The binder covered a largely hydrophobic surface formed by the edge of a β-strand, a neighbouring helical stretch and the adjoining loops. That surface belonged to a DUF3887 domain-containing protein from unclassified Nitrospirota, and the sequence used may be just one domain of it.

Target sequence: MKRSLTHLAFALFLLSAAACSSTQPPAAPALQGNKVISTLKDLASFYQKKNLPGFMGRIDESFKDRREFEGTVRSVFSKYDTVQFSVQYSKMFITIEDKGMTRATFNWNSGWESSGGSMLKNSGRAIFVFEPKDARLVSIEGKNPFLPQAIETPKQ

Starting minibinder, 66 residues: MKYIIIKYGDDYYLAALDDDYTLTVIARVLITDEGDRYLFFDGNIYKAEFEGDNLYLELVKEAEVN

Here is the predicted structure of the unmutated complex.
């Protein structure tokens, strides 16, 4: 028998009651996961506000070709009146590696609207890689959702 | 409520993301080679199915103690 949204609340309640039987607390997955979610929110918010310093502040210094990426994003902000980036959190998968490097795999949607009213839209599935301490973005695997052309889609 | 699987070490965890974007780990999950997902809580085993934002649970094995 399948159970809908009410089973979610039921399962959450019952699972919390069972937590005391665990031999080891699962604090680290929640902590690291929340950092990744926070960075994804910040990236989306700063991007859509065209706040380049805020956006780049969530990109780690180790990001390949970071200066070129910043320049390209600056050009995107100048070229389009409206820019959008959204994460589909359903079917997101997070992997926390041994030293805390964290990979989030997710579907995304982006949009770019010019002053003439024409709109470019794109979507894809990407892996964002985050550094352990502050979950700043280290790399993007797959299509880069911040760039309207497929001019840089680094492989895994 | 959105559901996210987190792999940490050799273990998988089910986490729920609320409307305020706070992520809470709900349960340990077993993922089989066929891709089936089982949640373990309160001594029971549930088979889990995810459809968009909905989580469906089917009781597979009850706890042996009250």
């Amino acid at each position: 028998m399948k159970r809908s949204l009410t089973h979610l609340a039921f399962a959450l309640f019952l699972l919390s009651a069972a937590a005391c039987s665990s031999t080891q607390p699962p604090a680290a997955p929640a902590l690291q996961g929340n950092k990744v979610i926070s960075t994804l929110k910040d990236l989306a918010s700063f991007y859509q506000k065209k706040n380049l310093p805020g956006f780049m502040g969530r990109i780690d210094e180790s990001f390949k070709d970071r200066r070129e990426f910043e320049g390209t994003v600056r050009s995107v902000f100048s070229k389009y009146d409206t820019v959008q980036f959204s994460v589909q959190y359903s079917k997101m998968f997070i992997t926390i590696e041994d030293k805390g490097m964290t990979r989030a795999t997710f579907n995304w949607n982006s949009g770019w609207e010019s002053s003439g009213g024409s709109m470019l839209k794109n979507s894809g599935r990407a892996i964002f890689v985050f550094e352990p301490k502050d979950a700043r973005l280290v790399s993007i695997e797959g299509k880069n959702p911040f760039l309207p052309q497929a001019i840089e889609t680094p492989k895994q | 409520m959105k559901y996210i699987i987190i792999k940490y070490g050799d273990d998988y965890y089910l986490a729920a993301l609320d409307d305020d974007y706070t992520l809470t780990v709900i349960a340990r999950v077993l993922i089989t080679d066929e891709g089936d997902r089982y949640l373990f809580f309160d001594g029971n085993i549930y088979k889990a199915e995810f459809e968009g934002d909905n989580l469906y649970l089917e009781l597979v094995k009850e706890a042996e103690v009250n």

Structures were computed rather than measured, as was every judgement of whether a change strengthened, weakened or preserved binding.

At the start, the binder's first strand ran alongside the target's strand, with binder Ile5 and Lys7 making backbone hydrogen bonds to target Ile94 and, for Lys7, Ile96. The binder's second and third strands reached target helical residues from Pro29 to Lys41, and binder Asp53 hydrogen-bonded to target Ser90. Each round changed the best design so far, called the parent.

The first round made F41L, at a binder loop phenylalanine with no persistent target contact. When F41L was modeled, the complex was predicted to be stabilized. Leu41 made no lasting contact in this model either, so the interface did not explain the gain, though a smaller side chain may have suited the loop. F41L was carried forward into the parent.

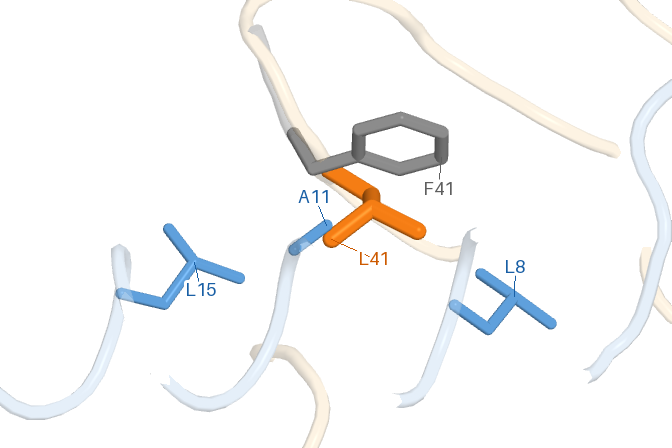
F41L near target Leu8, Ala11 and Leu15, with the old binder laid onto the new pose, the old side chain gray, the new one orange and target residues blue. Here and below, any dashes link polar atoms that lie close in one sampled model; some don't hold up in repeat predictions, and the text doesn't count them.

Next came T22V, in the binder's third strand, where threonine grazed target Asn34. The binder bearing T22V was predicted to perform like the parent, and the change was not kept. The pose shifted, but valine brushed Asn34 just as lightly, suggesting that the threonine hydroxyl contributed little.

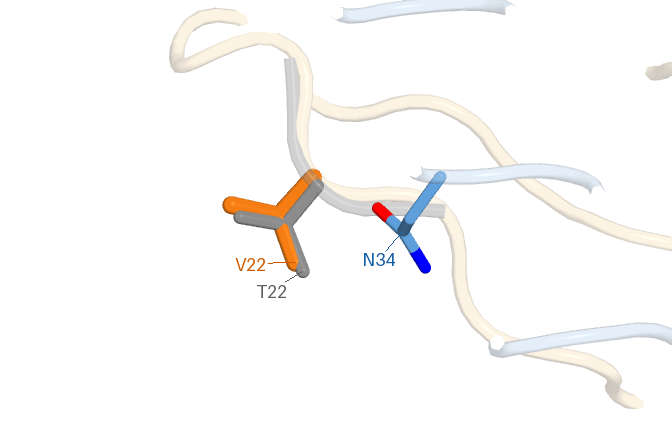
T22V beside target Asn34.

D20N removed the charge from a binder loop aspartate that had no regular contact with the target. Computed binding was on a par with the parent's, so Asp20 stayed. Asparagine just reached target Lys41, probably too lightly to matter.

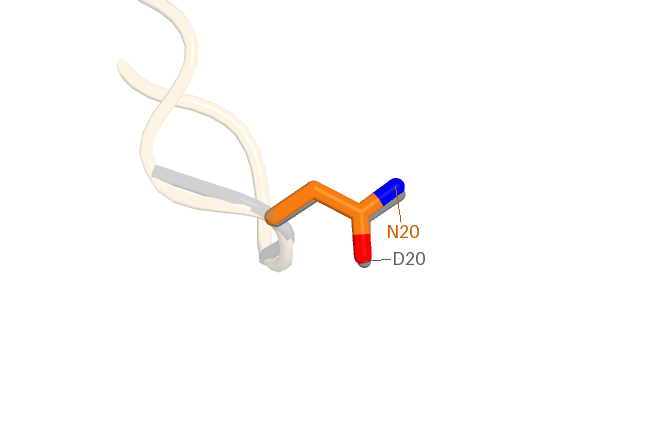
D20N, with the old binder laid onto the new pose and no target residue near enough to draw.

T24F put an aromatic ring in place of a third-strand threonine that did not engage the target. Introduced into this binder, it was predicted to be neutral and was set aside. The pose moved, yet phenylalanine found no partner, so the added hydrophobic surface apparently went unused.

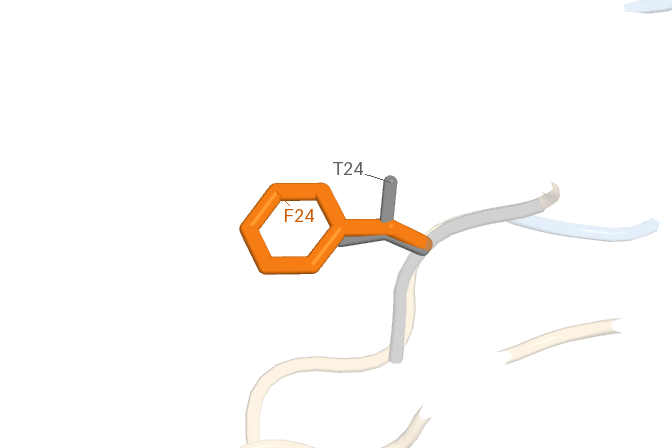
T24F, with the old binder laid onto the new pose and no target residue in drawing range.

I4D changed a first-strand isoleucine that lay against target Met92 and Ile94. With I4D introduced, the predicted affinity fell sharply, and the parent was retained. The variant could not be placed on the target with confidence, so its contacts were unknown. A short, charged side chain would probably lose the hydrophobic packing and be costly to bury between those nonpolar neighbours.

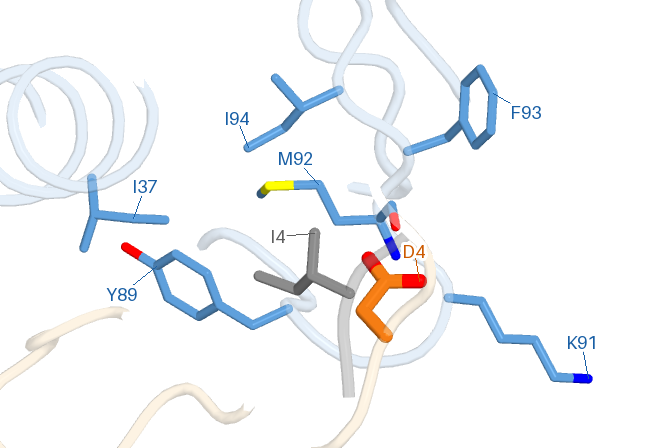
I4D laid onto the parent's pose, among target Ile37, Tyr89, Lys91, Met92, Phe93 and Ile94.

Further along that strand, I6T replaced an isoleucine nestled against target Pro29, Ile94 and Ile96. With I6T in place, modeled binding was far weaker than the parent's, and the change was dropped. Threonine touched the same residues in a shifted pose, and binder Tyr8 picked up target Pro26. The likely cost lay in the quality of the packing, since threonine keeps isoleucine's branching but is smaller and brings a hydroxyl into a greasy site.

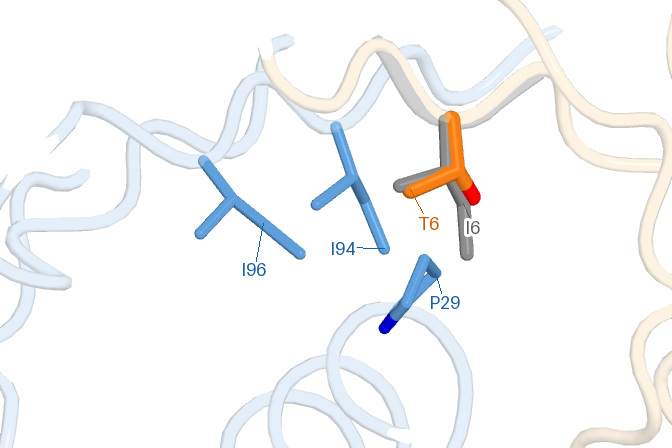
I6T against target Pro29, Ile94 and Ile96, with the old binder laid onto the new pose.

L39Q introduced a polar side chain in the binder's fourth strand, where leucine had no sustained target contact. When it was modeled, the complex was predicted to be more stable than the parent's. Gln39 also stayed off the interface, but the pose shifted, and new backbone hydrogen bonds joined binder Tyr3 to target Lys91 and binder Ile5 to target Met92. Binder Val25 lost its packing against target Pro29. The extended strand pairing plausibly accounted for the gain, although how glutamine promoted it was unclear. L39Q joined F41L in the parent.

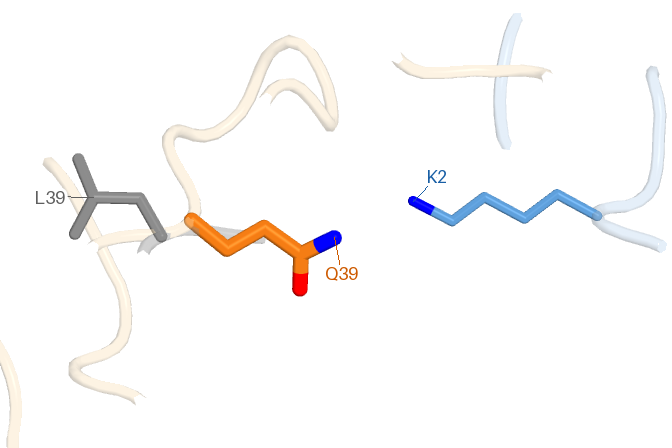
L39Q near target Lys2.

E64Q neutralized a loop glutamate near the binder's C-terminus that had no consistent target partner. The binder bearing E64Q matched the parent in predicted binding and was not adopted. Glutamine likewise made no stable contact, so the charge there seemed unimportant.

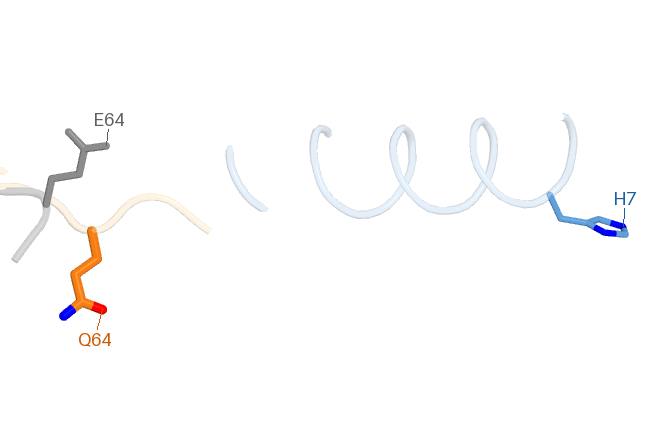
E64Q near target His7.

V65F enlarged the adjacent loop valine, which also lacked a lasting hold on the target. Modeled binding for this variant came out level with the parent's, and Val65 remained. The ring settled on no target residue, which probably explained the lack of effect.

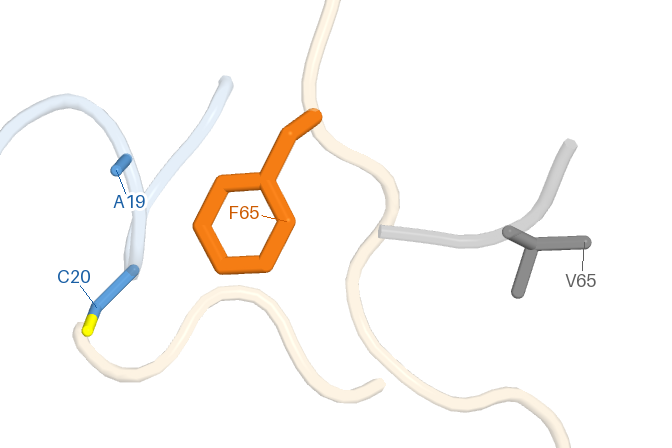
V65F near target Ala19 and Cys20, with the old binder laid onto the new pose.

I4Y returned to the binder isoleucine that packed against target Met92 and Ile94, this time with an aromatic side chain. Introduced into the parent, it was a large setback for predicted binding and was discarded. No reliable pose emerged. Tyrosine may have been too bulky, and together with I4D the result suggested a site that needed both nonpolar character and something close to isoleucine's size and shape.

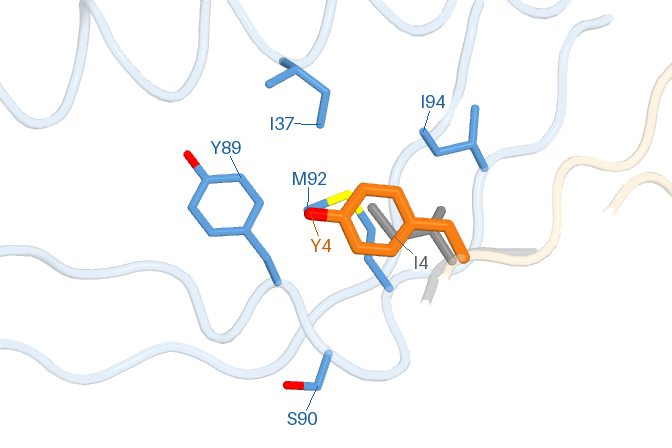
I4Y among target Ile37, Tyr89, Ser90, Met92 and Ile94.

I26V trimmed a third-strand isoleucine that made no regular contact with the target. With I26V introduced, the predicted affinity held steady, and the parent stood. Valine was equally uninvolved, so the missing carbon presumably cost no interface packing.

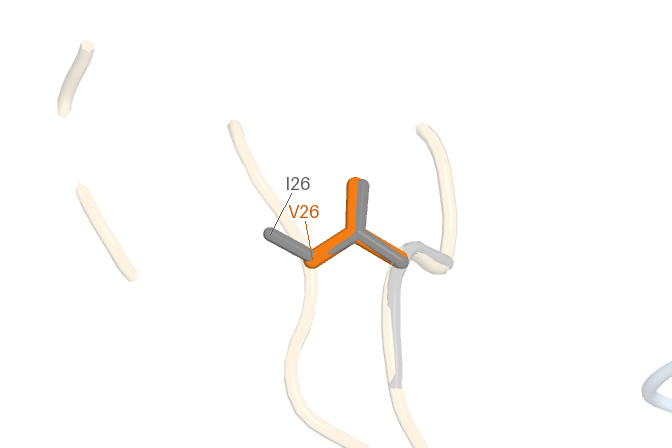
I26V, with the old binder laid onto the new pose and no target residue close enough to show.

F40L exchanged a fourth-strand phenylalanine, without persistent target contact, for an aliphatic residue. With F40L in place, computed binding was about the same as the parent's, and the change was left out. Leucine formed no lasting contact either, suggesting that the ring was dispensable.

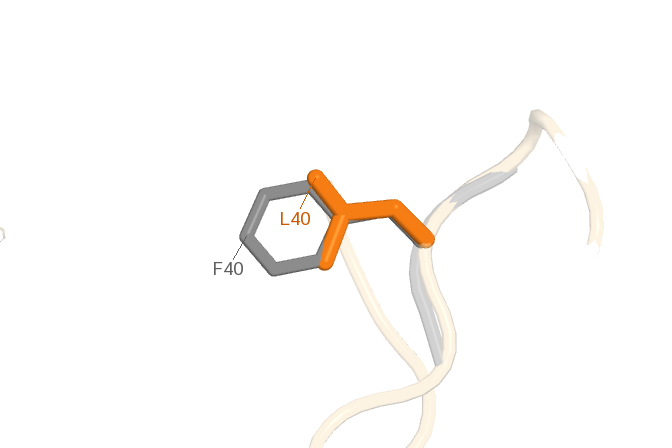
F40L, with the old binder laid onto the new pose and no target residue near enough to appear.

E64H revisited the unengaged glutamate near the binder's C-terminus. When it was modeled, the stability of the complex was essentially unaffected, so Glu64 was kept. Histidine, like glutamine, found no steady partner, consistent with a position tolerant of varied polar side chains.

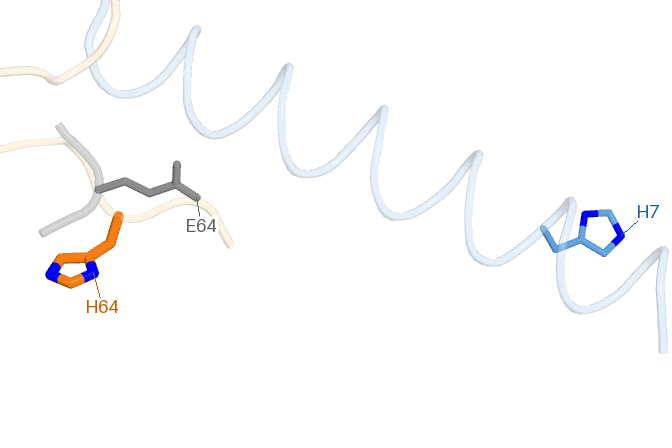
E64H near target His7.

F40M offered a flexible side chain in place of binder Phe40, still without a firm target contact. The binder bearing F40M was predicted to do about as well as the parent and was not taken forward. Methionine also stayed unengaged, so the hydrophobic residues tried here appeared interchangeable.

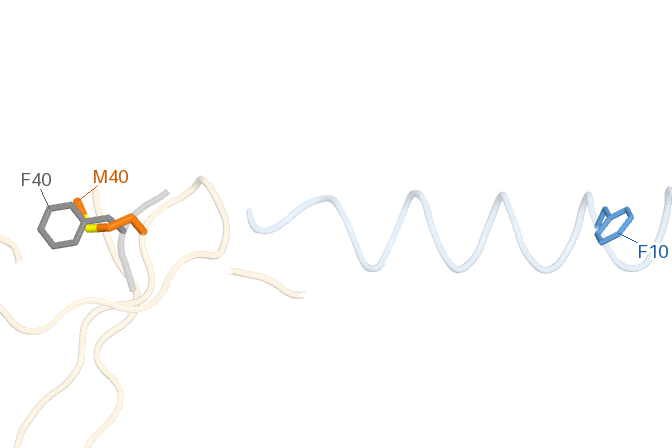
F40M near target Phe10.

D42E lengthened a binder loop aspartate that had no enduring contact with the target. Predicted binding showed a large loss relative to the parent, and Asp42 was retained. Glutamate packed against target Arg125 and formed a salt bridge with it. However, the backbone hydrogen bonds from binder Tyr3 to target Lys91 and binder Ile5 to target Met92 disappeared, as did the bond from binder Asp53 to target Ser90. Those losses probably outweighed the new charge pair.

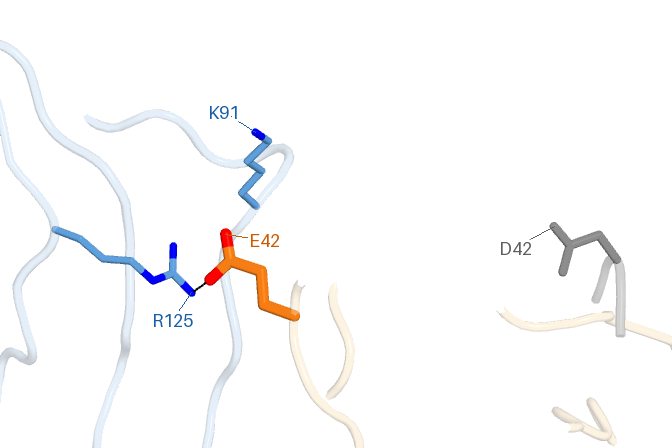
D42E with target Lys91 and Arg125, the old binder laid onto the new pose.

D42I made the same unengaged aspartate branched and hydrophobic. Introduced into the parent, it was predicted to be a major setback for binding and was not kept. In a shifted pose, isoleucine packed against target Phe93 and Arg125, while binder Phe40 reached target Phe93 and binder Val25 regained target Pro29. The same hydrogen bonds were lost as with D42E. Since both a charged and a nonpolar replacement did this, aspartate's particular geometry may have supported the loop and, indirectly, the strand pairing.

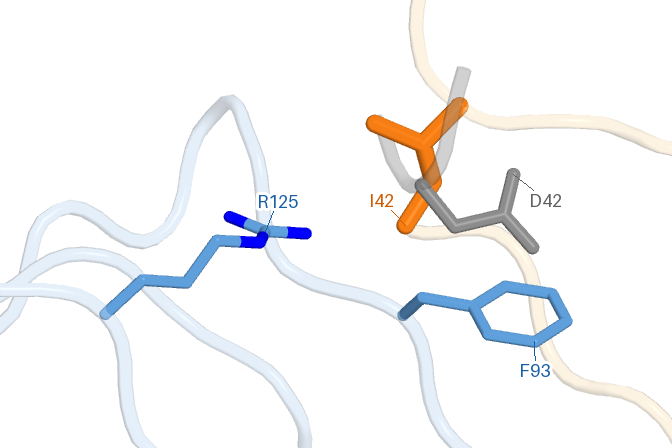
D42I with target Phe93 and Arg125, the old binder laid onto the new pose.

The best design overall carried F41L and L39Q and was predicted to bind far better than the start, with a confidently modeled interface. In its model, binder Leu41 also packed against target Pro25, and binder Tyr8 against target Pro26.

Final sequence: MKYIIIKYGDDYYLAALDDDYTLTVIARVLITDEGDRYQFLDGNIYKAEFEGDNLYLELVKEAEVN

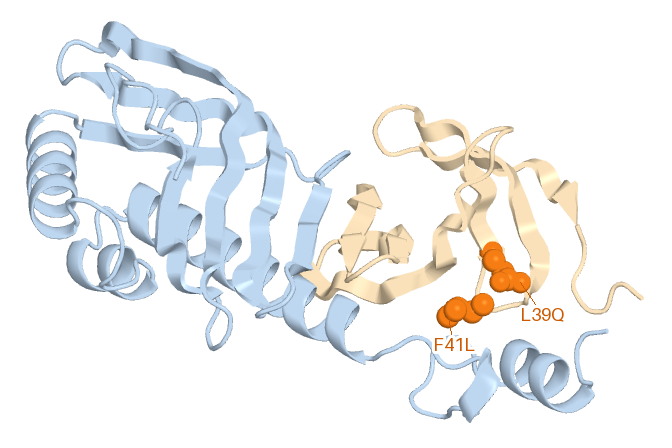
The whole final complex, with the target pale blue, the binder pale orange and the side chains that differ from the start as orange spheres.

The predictions favored a binder whose first strand paired with the target backbone from Lys91 to Ile96, through binder Tyr3, Ile5 and Lys7, with binder Asp53 bonded to target Ser90. They favored medium-sized aliphatic side chains at binder positions 4 and 6, with isoleucine the best tried against target Met92 and Ile94 and against target Pro29, Ile94 and Ile96, respectively. Binder Tyr8 and Tyr13 covered the target's prolines, Tyr12 met target Phe93, and Leu17 and Tyr21 lay on target Ile37 and Tyr89, though these positions were never varied.

Around that core, the models preferred glutamine at binder position 39, leucine at 41 and aspartate at 42, and were indifferent to the changes tried at 20, 22, 24, 26, 40, 64 and 65. They argued against charge or a bulky ring at position 4, a small polar residue at position 6, and new contacts with target Arg125 gained at the expense of the strand pairing.